# Mutating a minibinder against SdhE

The starting design is a helical minibinder of 76 residues, aimed at the FAD assembly factor SdhE from Hyphomicrobium.

Target sequence: MSDELEVRRRRALWRAGHRGTKELDILVGRFADARLAGMSLDDLEGFERFLKATEPEIQHWLLGPEGGAAGTEFADVVDEIRRFHGLA

Starting design: SRFRRRVARLLRKLRRRSRRAERKLRRLLRRARGERGEKRAVLRFMSEAKGEISGDPEIRREIDELYDVLVEEIQQ

Modelled complex:
Amino acid sequence: MSDELEVRRRRALWRAGHRGTKELDILVGRFADARLAGMSLDDLEGFERFLKATEPEIQHWLLGPEGGAAGTEFADVVDEIRRFHGLA
Amino acid sequence: SRFRRRVARLLRKLRRRSRRAERKLRRLLRRARGERGEKRAVLRFMSEAKGEISGDPEIRREIDELYDVLVEEIQQ
């Protein structure tokens, strides 16, 4: 694993855990704690893009009605996070 | 270098906002050998001091920027 990939994983972990609300810190941060190390490069890149979404978008996708991320590139990662927490 | 300038900025903010975290970072940097060692020291600091720095938005912003600099310099 390259030094670049390691630093990118640490950056993603930091951002996942500092969303600005306790609920999102837990939902995104604990998922990242558990799954980031096992992500392929492609999965990490998708997760990095997901982390750039706005807090209202992420809140809607994770805490709102099921299927809120449908049609976006984030549908699969949102489903994974919801399943990880027993919300799907 | 951009890295060292960002570390200096982080230390100045830590001095004003958390002297305990500032002392931790300076201690790790004193043991560092060259800029590569300094990068490892900063990464260790960000992991070990997470609880001390996560509650301060000014410090969080500097950490976020420093991560970007670290990734960019490795990619070069």
């Amino acid at each position: 694993m390259s030094d670049e990939l390691e630093v990118r994983r640490r950056r993603a972990l930091w951002r996942a855990g500092h969303r600005g609300t306790k609920e999102l810190d837990i939902l995104v941060g604990r998922f990242a704690d558990a799954r980031l190390a096992g992500m392929s490069l492609d999965d990490l890149e998708g997760f990095e893009r997901f982390l750039k979404a706005t807090e209202p978008e992420i809140q809607h996708w994770l805490l709102g009605p099921e299927g809120g991320a449908a049609g976006t590139e984030f549908a699969d990662v949102v489903d994974e996070i919801r399943r990880f927490h027993g919300l799907a | 270098s951009r890295f060292r300038r960002r570390v200096a900025r982080l230390l100045r903010k830590l001095r004003r906002r958390s002297r305990r975290a500032e002392r931790k970072l300076r201690r790790l940097l004193r043991r560092a050998r060259g800029e590569r060692g300094e990068k490892r020291a900063v990464l260790r600091f960000m992991s070990e001091a997470k609880g001390e720095i996560s509650g301060d938005p000014e410090i969080r912003r500097e950490i976020d920027e420093l991560y970007d600099v670290l990734v960019e310099e490795i990619q070069q």

The binder's third and fourth helices lie against a target helix. Binder I53, S54, R60 and I63 gather around target W14 and H18, while binder Y67, V71, I74 and Q75 follow the helix back to target E4. Binder D64 forms a salt bridge with target R15, and binder D68 with target R11 and R15. All structures and binding outcomes here are computational estimates, and none has been measured.

## K50M

What happens when methionine replaces lysine in the binder's third helix?

Result: The variant ranks higher and becomes the running best. The lysine only grazes target W14 and H18, whereas methionine rests against W14, probably a better match for that nonpolar ring. The gain comes although binder I53 loses W14 and binder S54 loses its hydrogen bond to target H18.

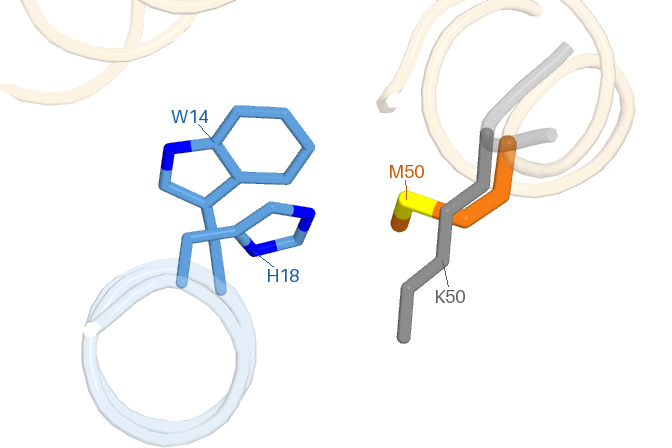
K50M beside target W14 and H18, with the old side chain gray, the new one orange and target residues blue. The close-ups each come from a single predicted structure, whose polar contacts are dashed; the text follows the consensus of the predictions, so the two can differ.

## Y67D

How does aspartate fare in place of the fourth helix's tyrosine?

Result: It ranks far lower. Tyrosine lies across target R10, R11 and W14, and without it no reliable pose emerges. A small acid could pair with arginine but probably cannot replace the ring's broad surface.

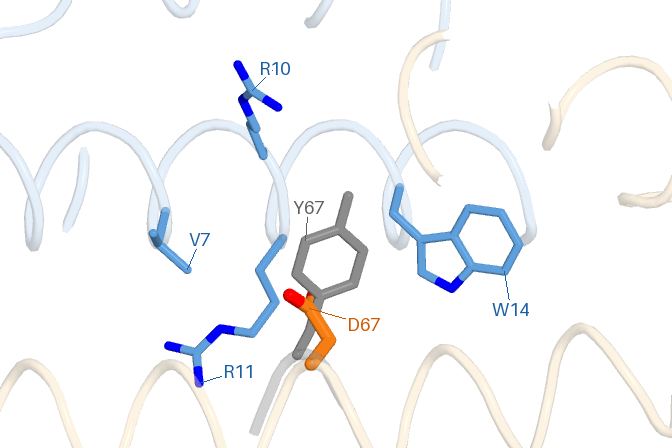
Y67D laid onto the earlier pose, with target V7, R10, R11 and W14.

## S54F

What does phenylalanine do at binder position 54?

Result: The calculation disfavors it. Both side chains touch target W14 and H18, so the added bulk reaches no new partner and may crowd the site.

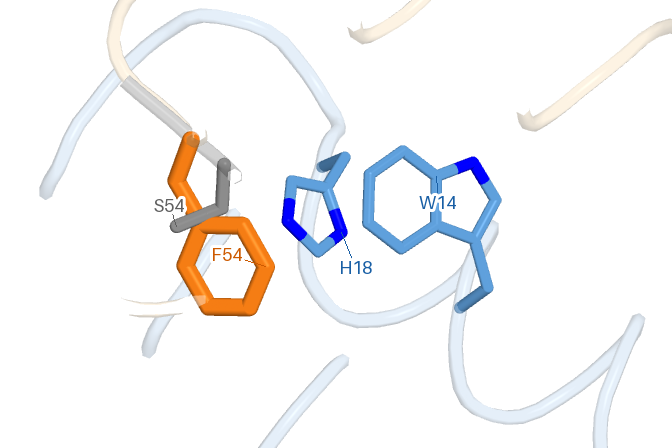
S54F beside target W14 and H18.

## L43F, S54T, R60Q and V71T

How do these mutations across the binder's third and fourth helices fare together?

Result: The variant ranks far lower, with no dependable placement. The original residues span target V7, R8, R10, R11, W14 and H18, so much of the interface changes at once and no single mutation can be blamed.

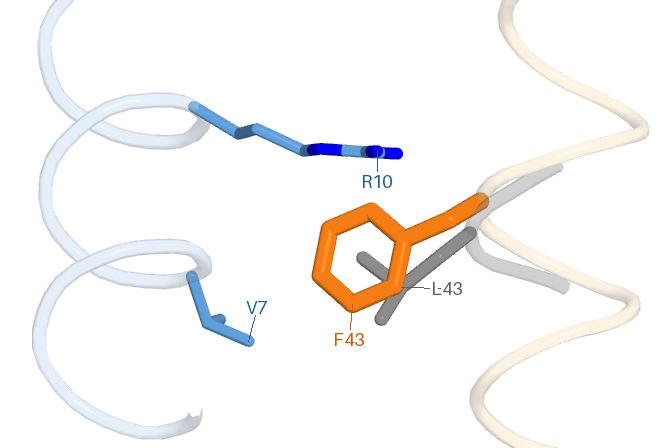
L43F laid onto the earlier pose, with target V7 and R10.

## Q75F

What follows from phenylalanine near the binder's C terminus?

Result: The calculation strongly disfavors it, and the pose becomes uncertain. Glutamine touches target E4 and hydrogen-bonds to it. Phenylalanine's side chain cannot make that bond, which may explain the drop.

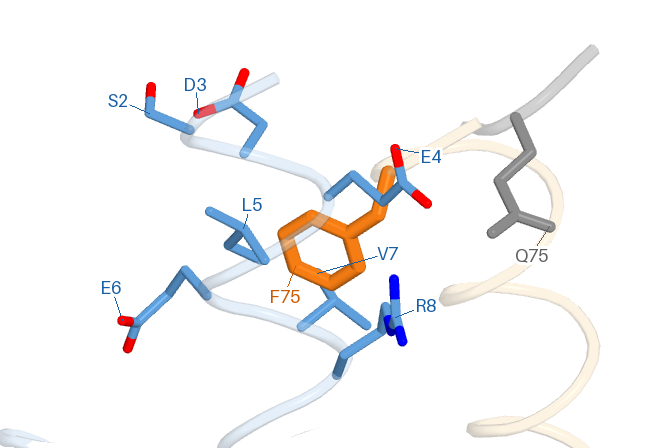
Q75F laid onto the earlier pose, with target S2 through R8.

## I74L

Does swapping isoleucine for its isomer at binder position 74 matter?

Result: The variant ranks far higher and becomes the running best. Leucine keeps target E4 and V7 and also reaches D3, while binder S47 gains a hydrogen bond to target R10. Branching farther from the backbone, leucine may fit better here, and it generally suits helices.

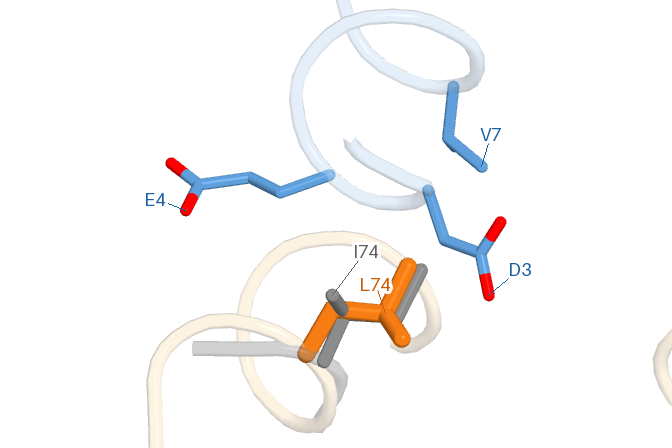
I74L beside target D3, E4 and V7.

## R60G

What happens when binder position 60 has no side chain?

Result: The variant ranks lower. Arginine covers target W14 and H18, but glycine only brushes W14, and binder S47 loses its bond to target R10. Contacts gained by binder M50 and S54, with target W14 and H18 respectively, apparently do not compensate.

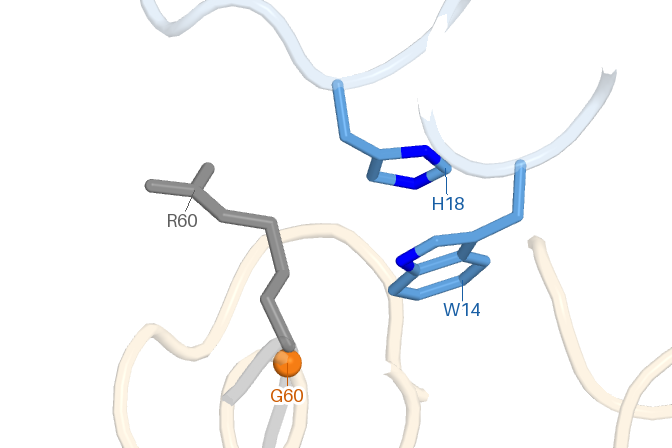
R60G beside target W14 and H18.

## S47D

What does an acid at binder position 47 change?

Result: The ranking holds about level, and the running best stays. Serine's hydrogen bond to target R10 becomes a salt bridge, perhaps an even trade. Binder M50 and S54 gain contacts, while binder L43 loses target V7.

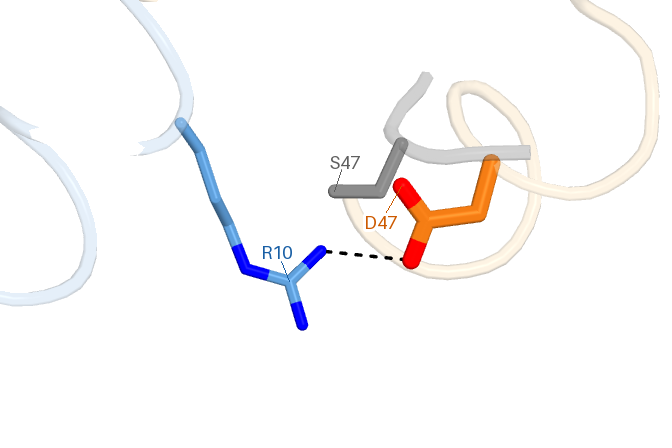
S47D beside target R10.

## L43F, I63K, L70F and L74R

What comes of adding aromatic rings and positive charges to the binder together?

Result: This variant is strongly disfavored. The binder leaves target V7, R10 and W14 for a different pose, with its F43 against target E23, I26, L27 and L63, its F70 against target L87, and its R74 against target F84 and H85. The mutations' separate effects are unresolved.

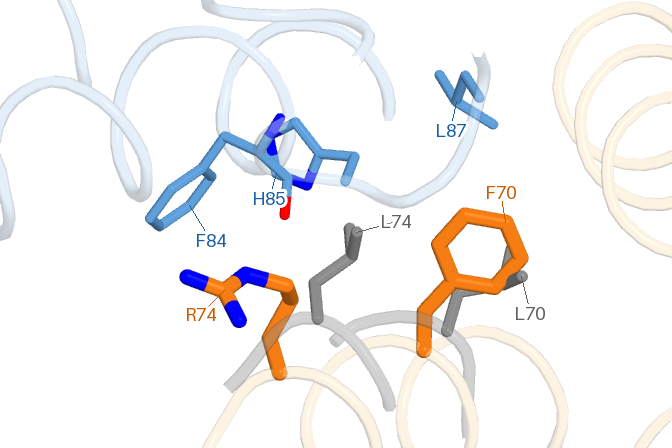
L74R and L70F with target F84, H85 and L87, the old binder laid onto the new pose.

## L74R

How does arginine at binder position 74 fare alone?

Result: It ranks far lower. Arginine stays beside target D3 and E4 without forming a salt bridge, and it loses target V7. Leucine's nonpolar fit seems to matter more than opposite charge.

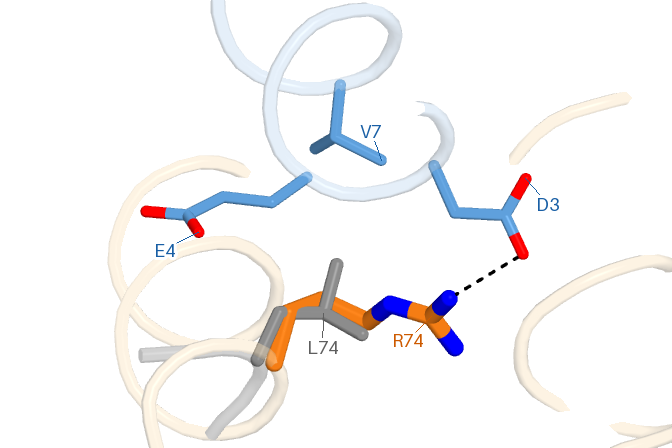
L74R beside target D3, E4 and V7.

## Y67V

What about a small hydrophobic residue at binder position 67?

Result: Valine is strongly disfavored and yields no trustworthy pose. Like aspartate, it is probably too short to span target R10, R11 and W14 as tyrosine does.

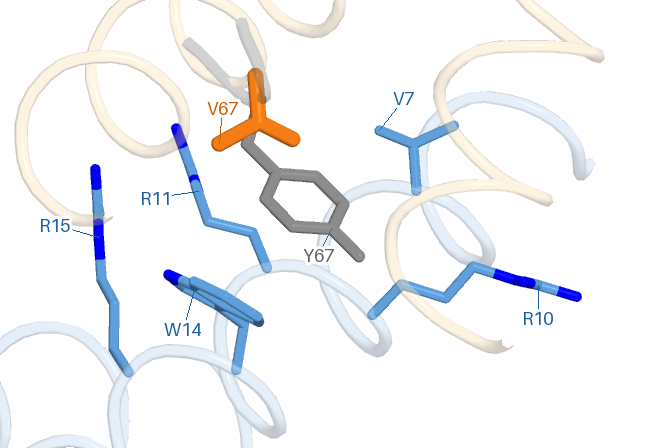
Y67V with target V7, R10, R11, W14 and R15.

## I63L

What does the isoleucine-to-leucine swap do at binder position 63?

Result: It ranks far lower. Isoleucine sits against target W14, while the leucine variant cannot be placed with confidence. The swap favored at position 74 does not transfer, suggesting that exact shape matters here.

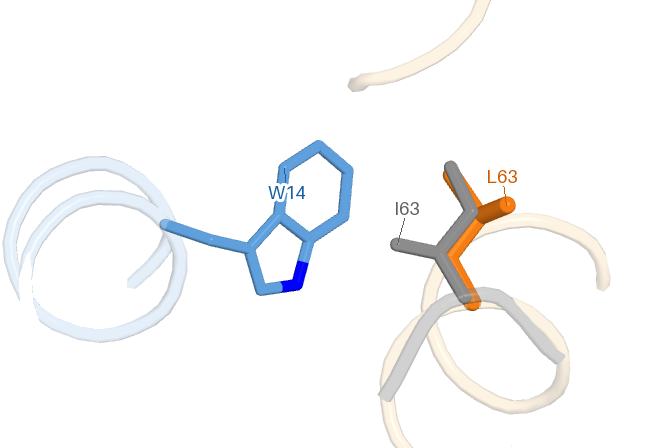
I63L beside target W14.

## L43E

How does glutamate fare at position 43 in the binder's third helix?

Result: The ranking barely moves, so leucine stays. Its contacts with target V7 and R10 give way to a salt bridge with R10 and a hydrogen bond to target S2. Binder S47 loses its own bond to R10, so gains and losses may cancel.

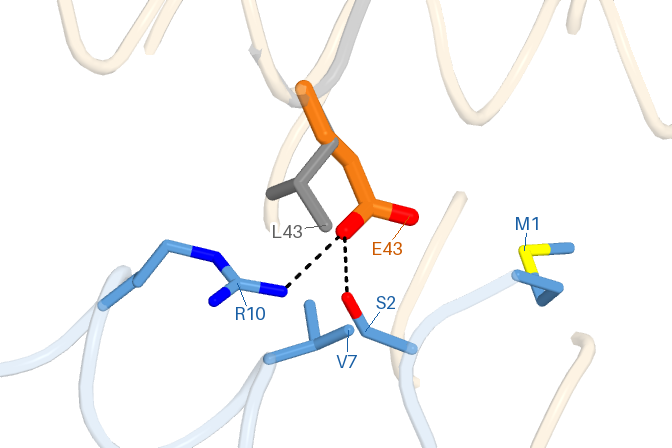
L43E with target M1, S2, V7 and R10.

## L74F

What does an aromatic ring do at binder position 74?

Result: The calculation strongly disfavors it. Phenylalanine touches target D3, E4 and V7 just as leucine does, so the contacts do not explain the drop. The ring may be too bulky.

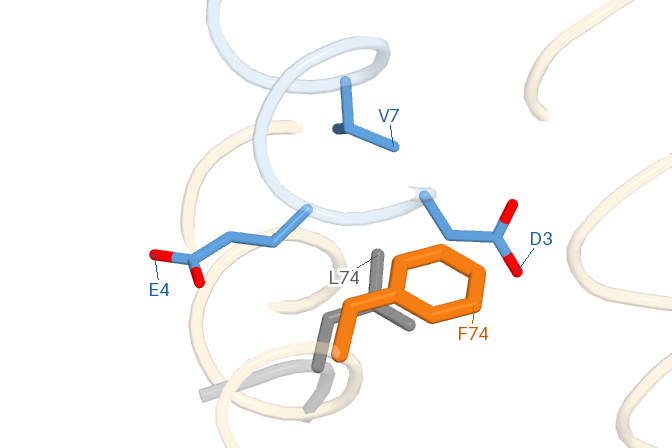
L74F beside target D3, E4 and V7.

## R6Q, M46F, S47D and L70M

How does this set, spread over the binder's first, third and fourth helices, perform?

Result: It ranks higher and becomes the running best. Binder D47 forms a salt bridge with target R10, and binder M70 settles against target V7, which leucine only skims. Binder Y67 also reaches V7, though binder L43 loses it. Positions 6 and 46 make no lasting target contact before or after. S47D alone changes little, and no single mutation can be credited.

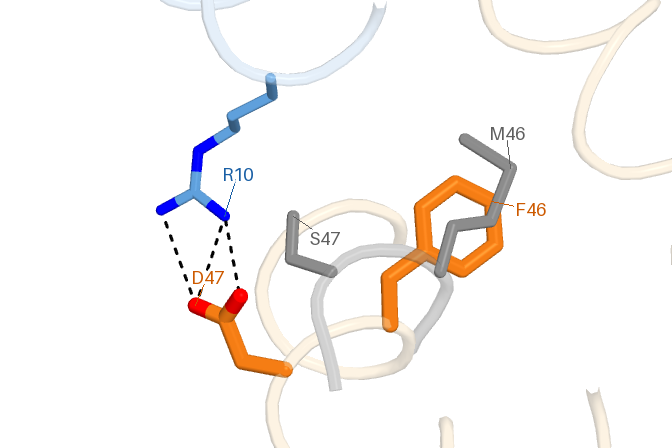
S47D and M46F with target R10.

## I63Y

What happens with tyrosine at binder position 63?

Result: The variant ranks far lower. Tyrosine touches target W14 as isoleucine does, so the contacts offer no explanation. Together with I63L, this suggests a need for isoleucine's shape.

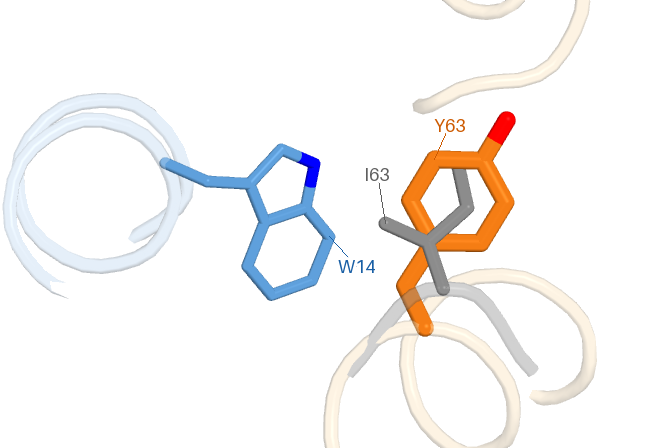
I63Y beside target W14.

## R60G

How does glycine at binder position 60 fare in the current running best?

Result: It ranks about the same and is not kept. Arginine's contacts with target W14 and H18 again shrink to a light touch on W14, while binder S54 gains H18. The earlier penalty seems to depend on the surrounding sequence.

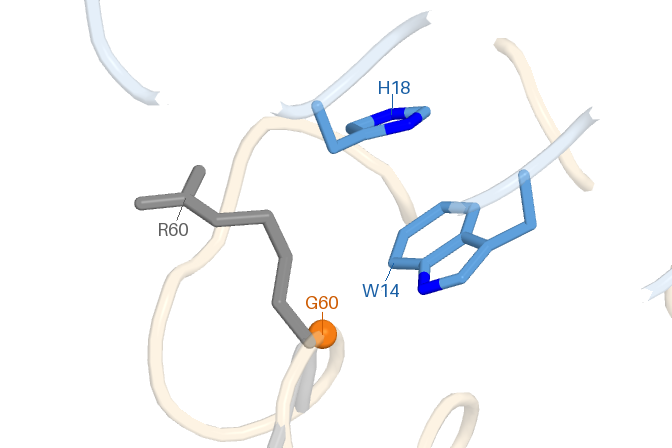
R60G beside target W14 and H18.

## Y67F

What does removing the hydroxyl from binder Y67 do?

Result: The calculation shows no clear preference, and tyrosine stays. Phenylalanine loses target V7 but keeps R10, R11 and W14, suggesting that the ring does most of the work.

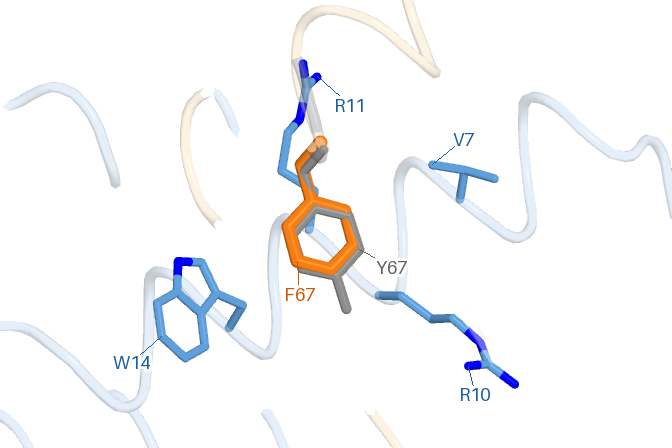
Y67F with target V7, R10, R11 and W14.

## The final design

The overall best carries R6Q, M46F, S47D, K50M, L70M and I74L. It ranks far higher than the start, with a confidently predicted interface.

Final sequence: SRFRRQVARLLRKLRRRSRRAERKLRRLLRRARGERGEKRAVLRFFDEAMGEISGDPEIRREIDELYDVMVEELQQ

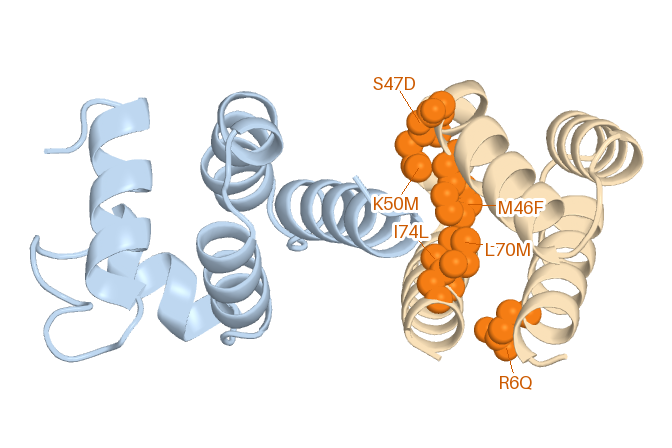
The final complex, with the target pale blue, the binder pale orange and side chains that differ from the start as orange spheres.

## What this target wants from a binder

The predictions favor closely fitted, largely nonpolar side chains along the target helix. Binder position 67 needs an aromatic ring across target R10, R11 and W14. Around W14, the binder does best with methionine at 50, isoleucine at 63 and serine rather than phenylalanine at 54. Near target V7, leucine is preferred at binder position 74, accompanied by M70 and V71, whose individual contributions are untested.

Polar partners complete the modelled interface. Binder D47, D64 and D68 pair with the target's R10, R11 and R15, binder R36 pairs with target D3, and binder Q75 hydrogen-bonds to target E4. New salt bridges from binder position 43 or 47 bring no clear gain alone, and binder R60 matters in only one of the backgrounds tried.

The calculation advises against small residues at binder position 67, leucine or tyrosine at 63, arginine at 74, and phenylalanine at 54, 74 or 75.